Q: A tryptophan sits on a loop of this target, beside strands bearing hydrophobic side chains. The protein is a diguanylate cyclase (GGDEF) domain-containing protein from Erysipelotrichales, and its partner is a 67-residue minibinder.

The target sequence is: MKKTASQLCLENCCLAIGDIDDFKRINDTYGHLCGDAILKQLAEHMRTRLDPAIFICRWGGEEFVFLFHDIREQDALQQLQDFCHWMNHTEFQYGEQNIPVTMTFGICCHQRLSLDELINKADQLLYQGKQKGKHTVVSG

The starting binder is: NRFIEEVKEFLLTPDAPTKEERRIVLRIMVLYFLLNKAKSKRERERIIEQIRKLFVRLKEKVRRRSQ

Folding the sequences together gives this model.
Amino acid sequence: MKKTASQLCLENCCLAIGDIDDFKRINDTYGHLCGDAILKQLAEHMRTRLDPAIFICRWGGEEFVFLFHDIREQDALQQLQDFCHWMNHTEFQYGEQNIPVTMTFGICCHQRLSLDELINKADQLLYQGKQKGKHTVVSG
Amino acid sequence: NRFIEEVKEFLLTPDAPTKEERRIVLRIMVLYFLLNKAKSKRERERIIEQIRKLFVRLKEKVRRRSQ
């Protein structure tokens, strides 16, 4: 059971990885307390603005993983695109500062992939988004 | 289910997981996926108990690294 968990092919699901654009620069410019505040606000926005059925977790210091279940690819993509669009037009507050923060996402909805394969593919798509100019959602 | 919501909240609000903790998180994610596909109350309860055991292990690992 344990050895096959990551090899289990997930059906009718999508997995996305999102990463905060230029987060090091934000921390360097405004300090790490500001970066921490942004992470807290972002997590709250994800919880309130995205479908509560999406399983979201912190994955790295500036990375989040999203697991969508029982969903069509176009619907999952649309939800992330709407969230990304909202971020692109919103500023985060820290004290009297208004700080633009964007994210880049990679999303994979292939039905014949294991969780490990979905993560790997989503990470590749995320990298492509970063190379194409950031603050976007890349699907594959 | 209030327990599952507690798990989701914990996974979103703690500091980034270590490589070892990520393995536990992945197993919880798979079980959550299976929970949403479960067809009977008995199957759902069995999956929730598996998630509970993993969550206890995860919390213990997080607690230990904060010492």

How do they meet?

A: Two binder helices and their connecting loop lie across that tryptophan, W59, and the target strand carrying F55 and C57. All structures and binding effects here are computed predictions, with no experimental measurement behind them. Each variant is compared with the reference, the best design so far.

Q: What does L34→W do in the binder's second helix?

A: Predicted binding is essentially unchanged. The leucine has no steady target contact, and the tryptophan only grazes target C9, so its bulk apparently finds little use. Binder N36 adds a hydrogen bond to target H69, but the starting design remains the reference.

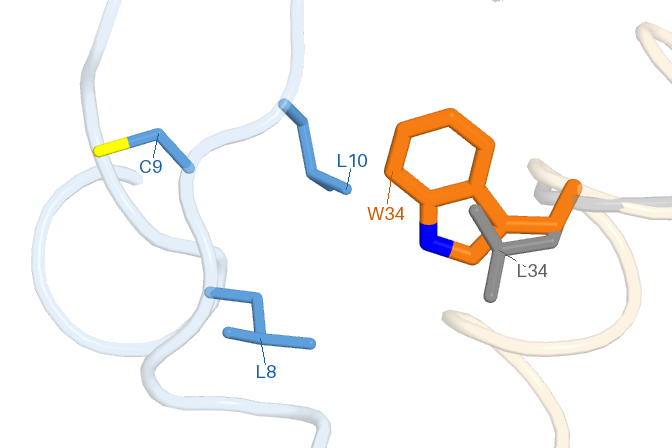
Binder L34→W near target L8, C9 and L10, with the old side chain gray, the new one orange and target residues blue. Only one of the repeated predictions is pictured each time, with dashes for its possible hydrogen bonds; the text follows the consensus of the predictions, so the two can differ.

Q: What about L11→N in the first helix, with R22→Q and N36→T in the second?

A: That is a large predicted loss. In the reference, binder L11 rests against target F55 and C57, binder R22 against target W59, and binder N36 against target H69. The variant cannot be placed reliably, so its contacts are unknown. Polar asparagine may suit the hydrophobic strand poorly, but its effect is not isolated.

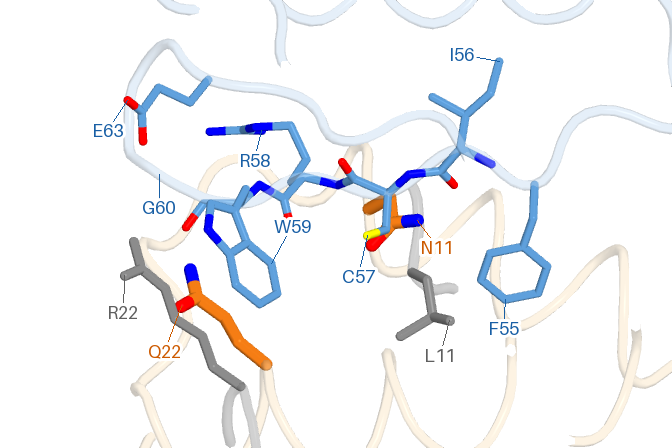
Binder L11→N and R22→Q, overlaid on the reference pose, with target F55, C57, R58 and W59.

Q: And K8→M in the first helix, plus R22→I and F33→L in the second?

A: The predicted loss is large. Binder positions 8 and 22 lose their hydrogen bonds to the target backbone at P52 and W59, which hydrophobic side chains cannot make. Leucine at 33 keeps target H69 but loses L10 and C13. The binder also shifts, and its L11 gives up a backbone hydrogen bond with target R58. New contacts from binder K19 and R23 apparently do not compensate.

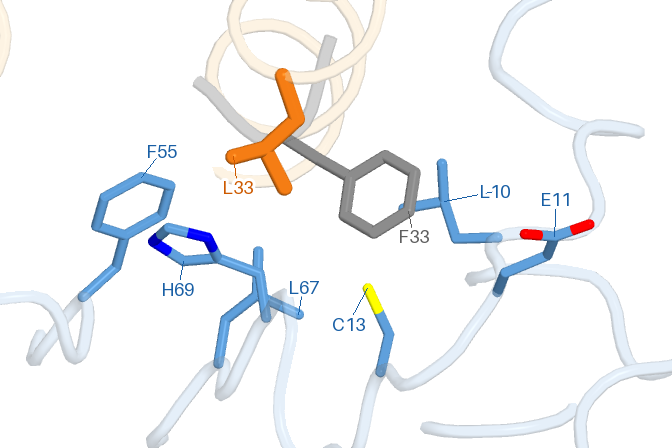
Binder F33→L with target L10, C13 and H69.

Q: How do L12→Y, Y32→F and F33→N fare, across both helices?

A: Together they bring a large predicted loss. Tyrosine at 12 keeps target A43 and I56 but loses F64. Removing the hydroxyl at 32 removes a hydrogen bond to target A53's backbone, and asparagine at 33 retains only target L10. Poorer hydrophobic packing is a plausible cause, though no single substitution can be blamed.

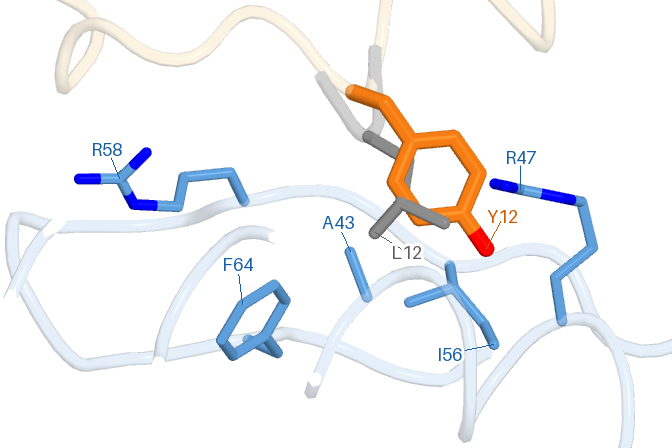
Binder L12→Y with target A43, R47, I56 and F64.

Q: Suppose K8→R comes with P17→E in the loop and R27→Y in the second helix?

A: A large loss is predicted. Arginine preserves the lysine's contacts, and tyrosine adds one with target A5. Glutamate, however, loses the proline's packing against target R58 and W59, and neighbouring loop contacts rearrange. The rigid proline may help shape this loop.

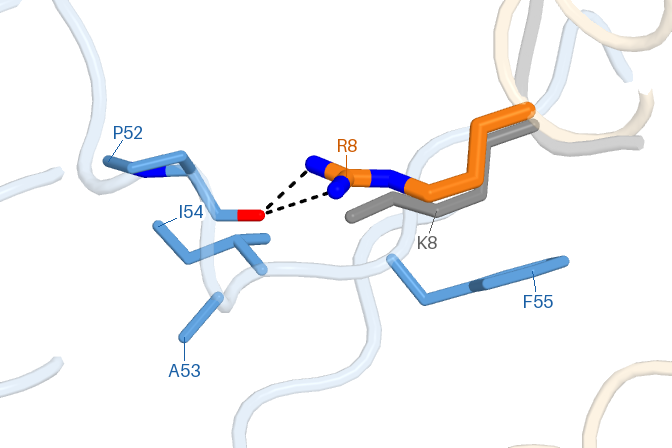
Binder K8→R with target P52, A53, I54 and F55.

Q: What happens with L26→K, in the second helix?

A: It gives a predicted gain and becomes the reference. Lysine keeps the leucine's contacts with target W59 and L115, reaches I119 and forms a salt bridge with D116. A hydrocarbon stem with a positive tip suits a hydrophobic patch beside an acid, although the benefit could also come from removing leucine.

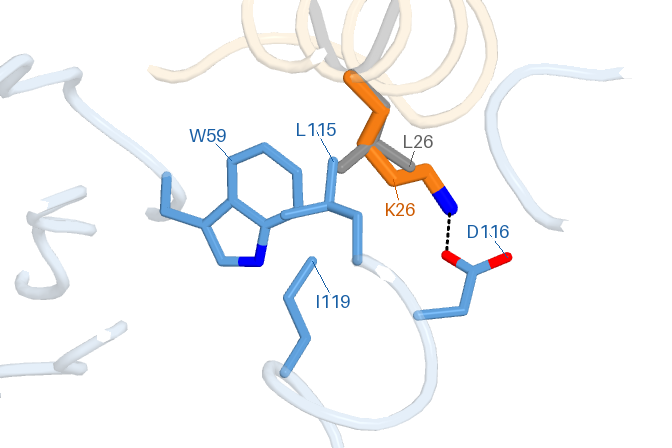
Binder L26→K with target W59, L115, D116 and I119.

Q: Further along that helix, what does K37→R do?

A: Neither a gain nor a loss is predicted, so lysine stays. A salt bridge with target D70 gives way to a hydrogen bond with target E11's backbone, perhaps an even trade of polar contacts.

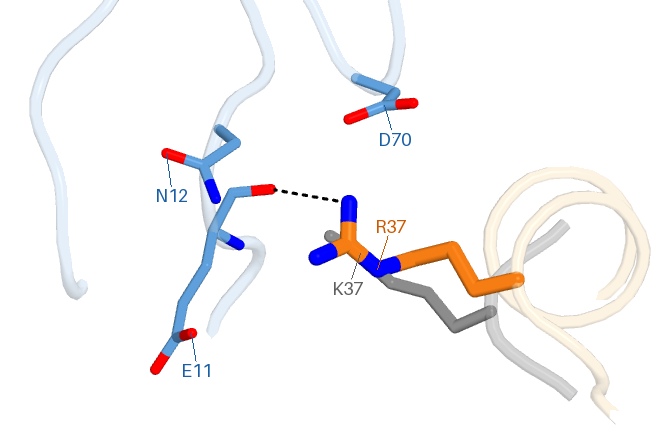
Binder K37→R with target E11, N12 and D70.

Q: How about N1→D at the binder's tip, with V25→I and N36→A in the second helix?

A: The prediction stays about level, and none is kept. Position 1 has no steady target contact either way. Isoleucine covers target C57 and W59 as valine does, and alanine still meets target H69, so these positions seem to tolerate modest changes in size.

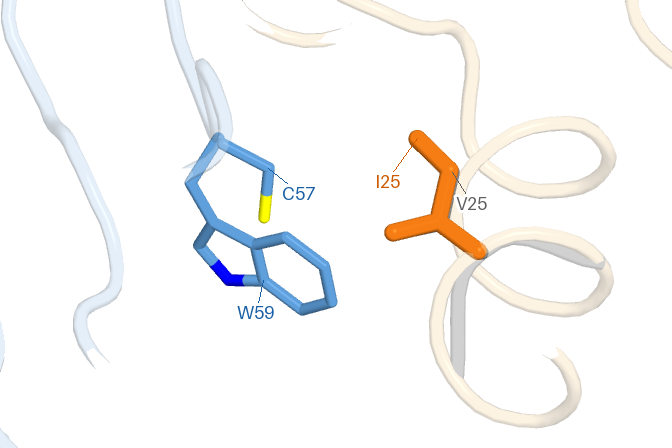
Binder V25→I with target C57 and W59.

Q: What does K26→A show?

A: There is no appreciable predicted change. Alanine only brushes target W59 and L115, losing the I119 contact and the D116 salt bridge, while binder T13 gains a backbone hydrogen bond to target R58. The salt bridge therefore looks dispensable, and lysine's added contacts do not by themselves explain its advantage over leucine. The reference keeps K26.

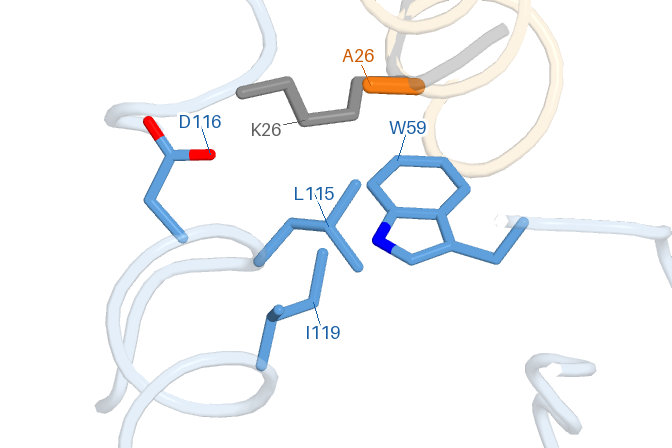
Binder K26→A with target W59, L115, D116 and I119.

Q: And R22→Q, I28→V and M29→F, all in the second helix?

A: This variant shows a predicted loss. Glutamine preserves the contacts with target W59, while the shorter valine hardly reaches target F55. Phenylalanine keeps methionine's target partners, F55, V65, L67 and L115, and adds C57. A rigid ring may fit less comfortably there, but the contacts do not settle the cause.

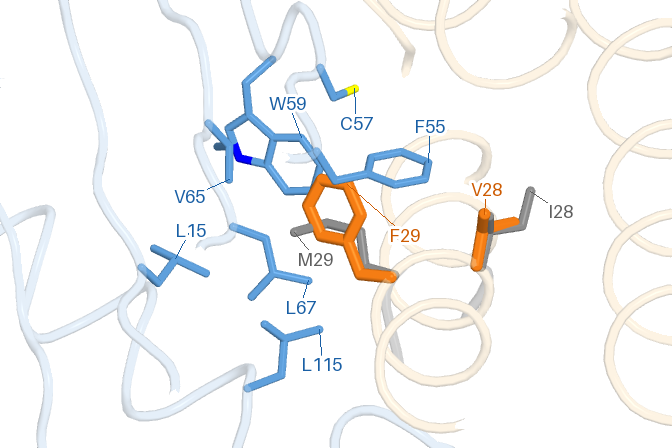
Binder M29→F and I28→V with target F55, C57, V65, L67 and L115.

Q: What comes of D15→S and A16→L in the loop, together with I28→R?

A: They produce a large predicted loss, and no dependable pose emerges. In the reference, binder D15 skims target R58, binder A16 nestles against target R58 and G60, and binder I28 lies on target F55. Crowding at 16 or charge at 28 could be responsible.

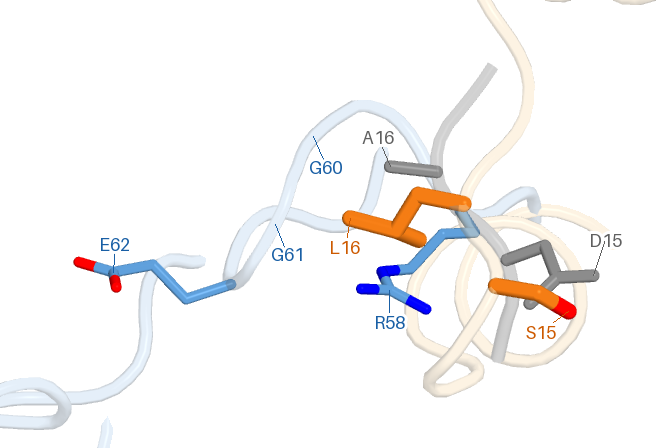
Binder A16→L and D15→S, overlaid on the reference pose, with target R58, G60, G61 and E62.

Q: What if K8→I and L11→K in the first helix accompany D15→Y?

A: The result is a large predicted loss. The pose shifts, and positions 8 and 11 lose both their hydrogen bonds and their packing against target F55, merely grazing target R58. Tyrosine finds no steady partner. As with asparagine, a polar side chain at 11 may be a poor match, though other substitutions accompany both.

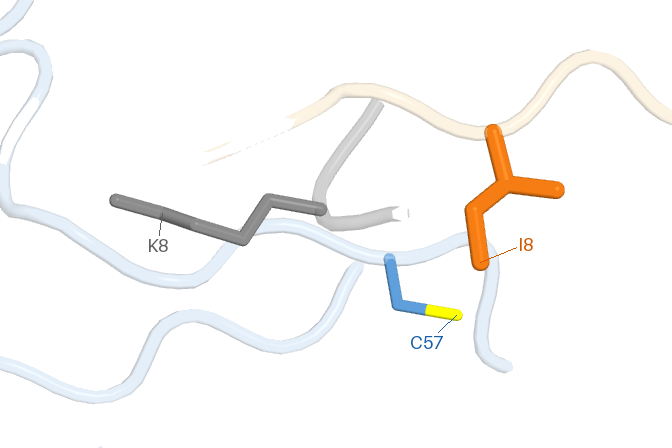
Binder K8→I near target C57, with the old binder overlaid on the new pose.

Q: And L11→F by itself?

A: A loss is predicted. Phenylalanine retains leucine's packing against target F55 and C57 and its backbone bond with R58. Elsewhere, binder P17 loses target R58, and binder K37 loses target D70. The larger ring may subtly alter how the binder sits, suggesting that hydrophobicity alone is not enough here.

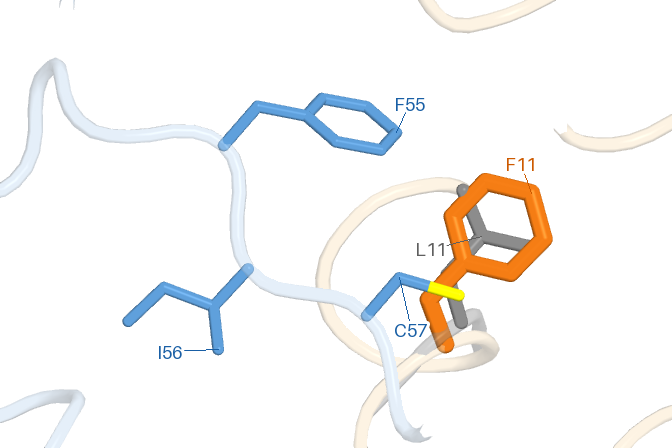
Binder L11→F with target F55, I56 and C57.

Q: How does the second helix take E20→A, R27→Q and M29→A?

A: Predicted binding holds roughly steady, and the reference stands. Position 20 still has no steady contact, and glutamine at 27 packs more fully against target A5. Alanine at 29 keeps target F55 but loses V65, L67 and L115. New contacts from binder T13 and F33 may compensate, or methionine's reach may be unnecessary.

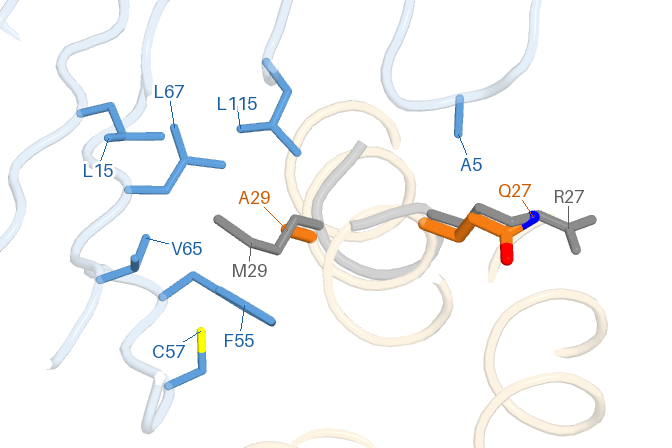
Binder M29→A and R27→Q with target A5, F55, V65, L67 and L115.

Q: What about R22→K alone?

A: It makes little predicted difference and is not carried forward. Lysine, also long and positive, reproduces arginine's packing against target W59 and its hydrogen bond to that residue's backbone, which probably explains the tolerance.

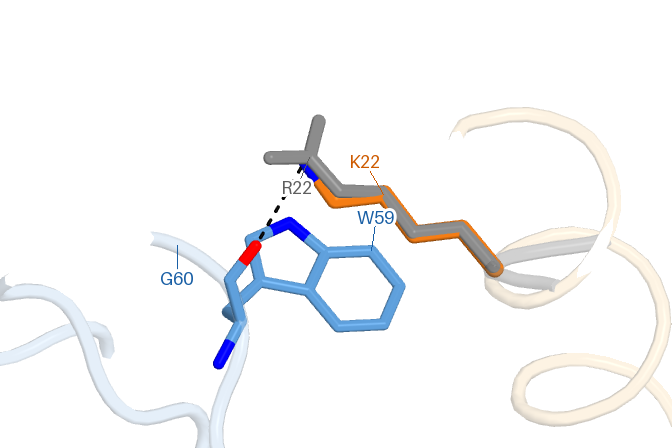
Binder R22→K with target W59 and G60.

Q: And D15→P in the loop, with M29→L and Y32→W in the second helix?

A: This is a predicted gain, and all three enter the reference. Tryptophan loses tyrosine's hydrogen bond to target A53 but keeps F55 and H69 and adds L67. Leucine retains target F55, L67 and L115 while losing V65. Proline gives up aspartate's faint contact with target R58. Broader aromatic packing or a stiffer loop might help, but the credit belongs to the set.

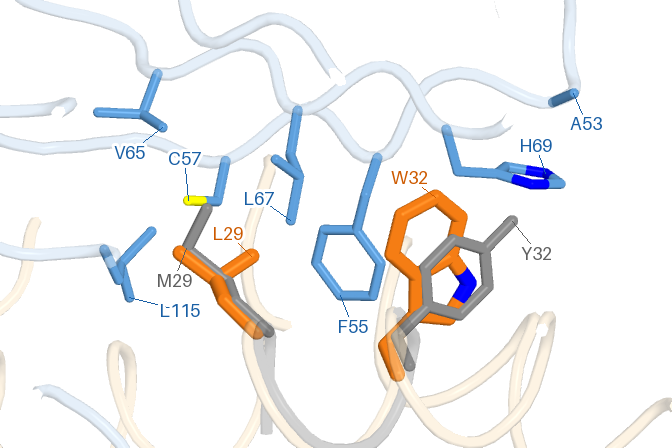
Binder M29→L and Y32→W with target A53, F55, V65, L67, H69 and L115.

Q: Which design is best overall?

A: The one carrying D15→P, L26→K, M29→L and Y32→W. It shows a large predicted gain over the start, with a confidently modelled interface.

Its sequence is: NRFIEEVKEFLLTPPAPTKEERRIVKRILVLWFLLNKAKSKRERERIIEQIRKLFVRLKEKVRRRSQ

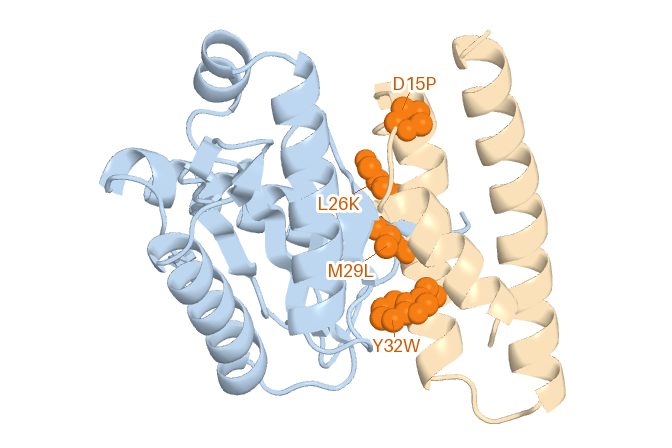
The final complex, with the target pale blue, the binder pale orange and side chains that differ from the start as orange spheres.

Q: What does this target want from a binder?

A: The predictions favor hydrophobic cover over target F55, C57 and W59, with polar contacts around it. In the binder's first helix, that means leucines at 11 and 12, with K8 bonding to the target backbone and E9 pairing with target R47. In the loop, they favor small A16 and rigid P17 against target R58 and its neighbours.

In the second helix, they favor arginine or lysine at 22 and valine or isoleucine at 25, both against target W59. Lysine or alanine is preferred to leucine at 26. Binder L29, W32 and F33 cover the patch around target F55, L67 and H69, although alanine is tolerated at 29.

The predictions argue against phenylalanine at 11. With less certainty, because the substitutions come in groups, they also discourage polar residues at 11, bulk at 16, glutamate at 17, charge at 28, and removing either the hydrogen-bond donors at 8 and 22 or the aromatic ring at 33.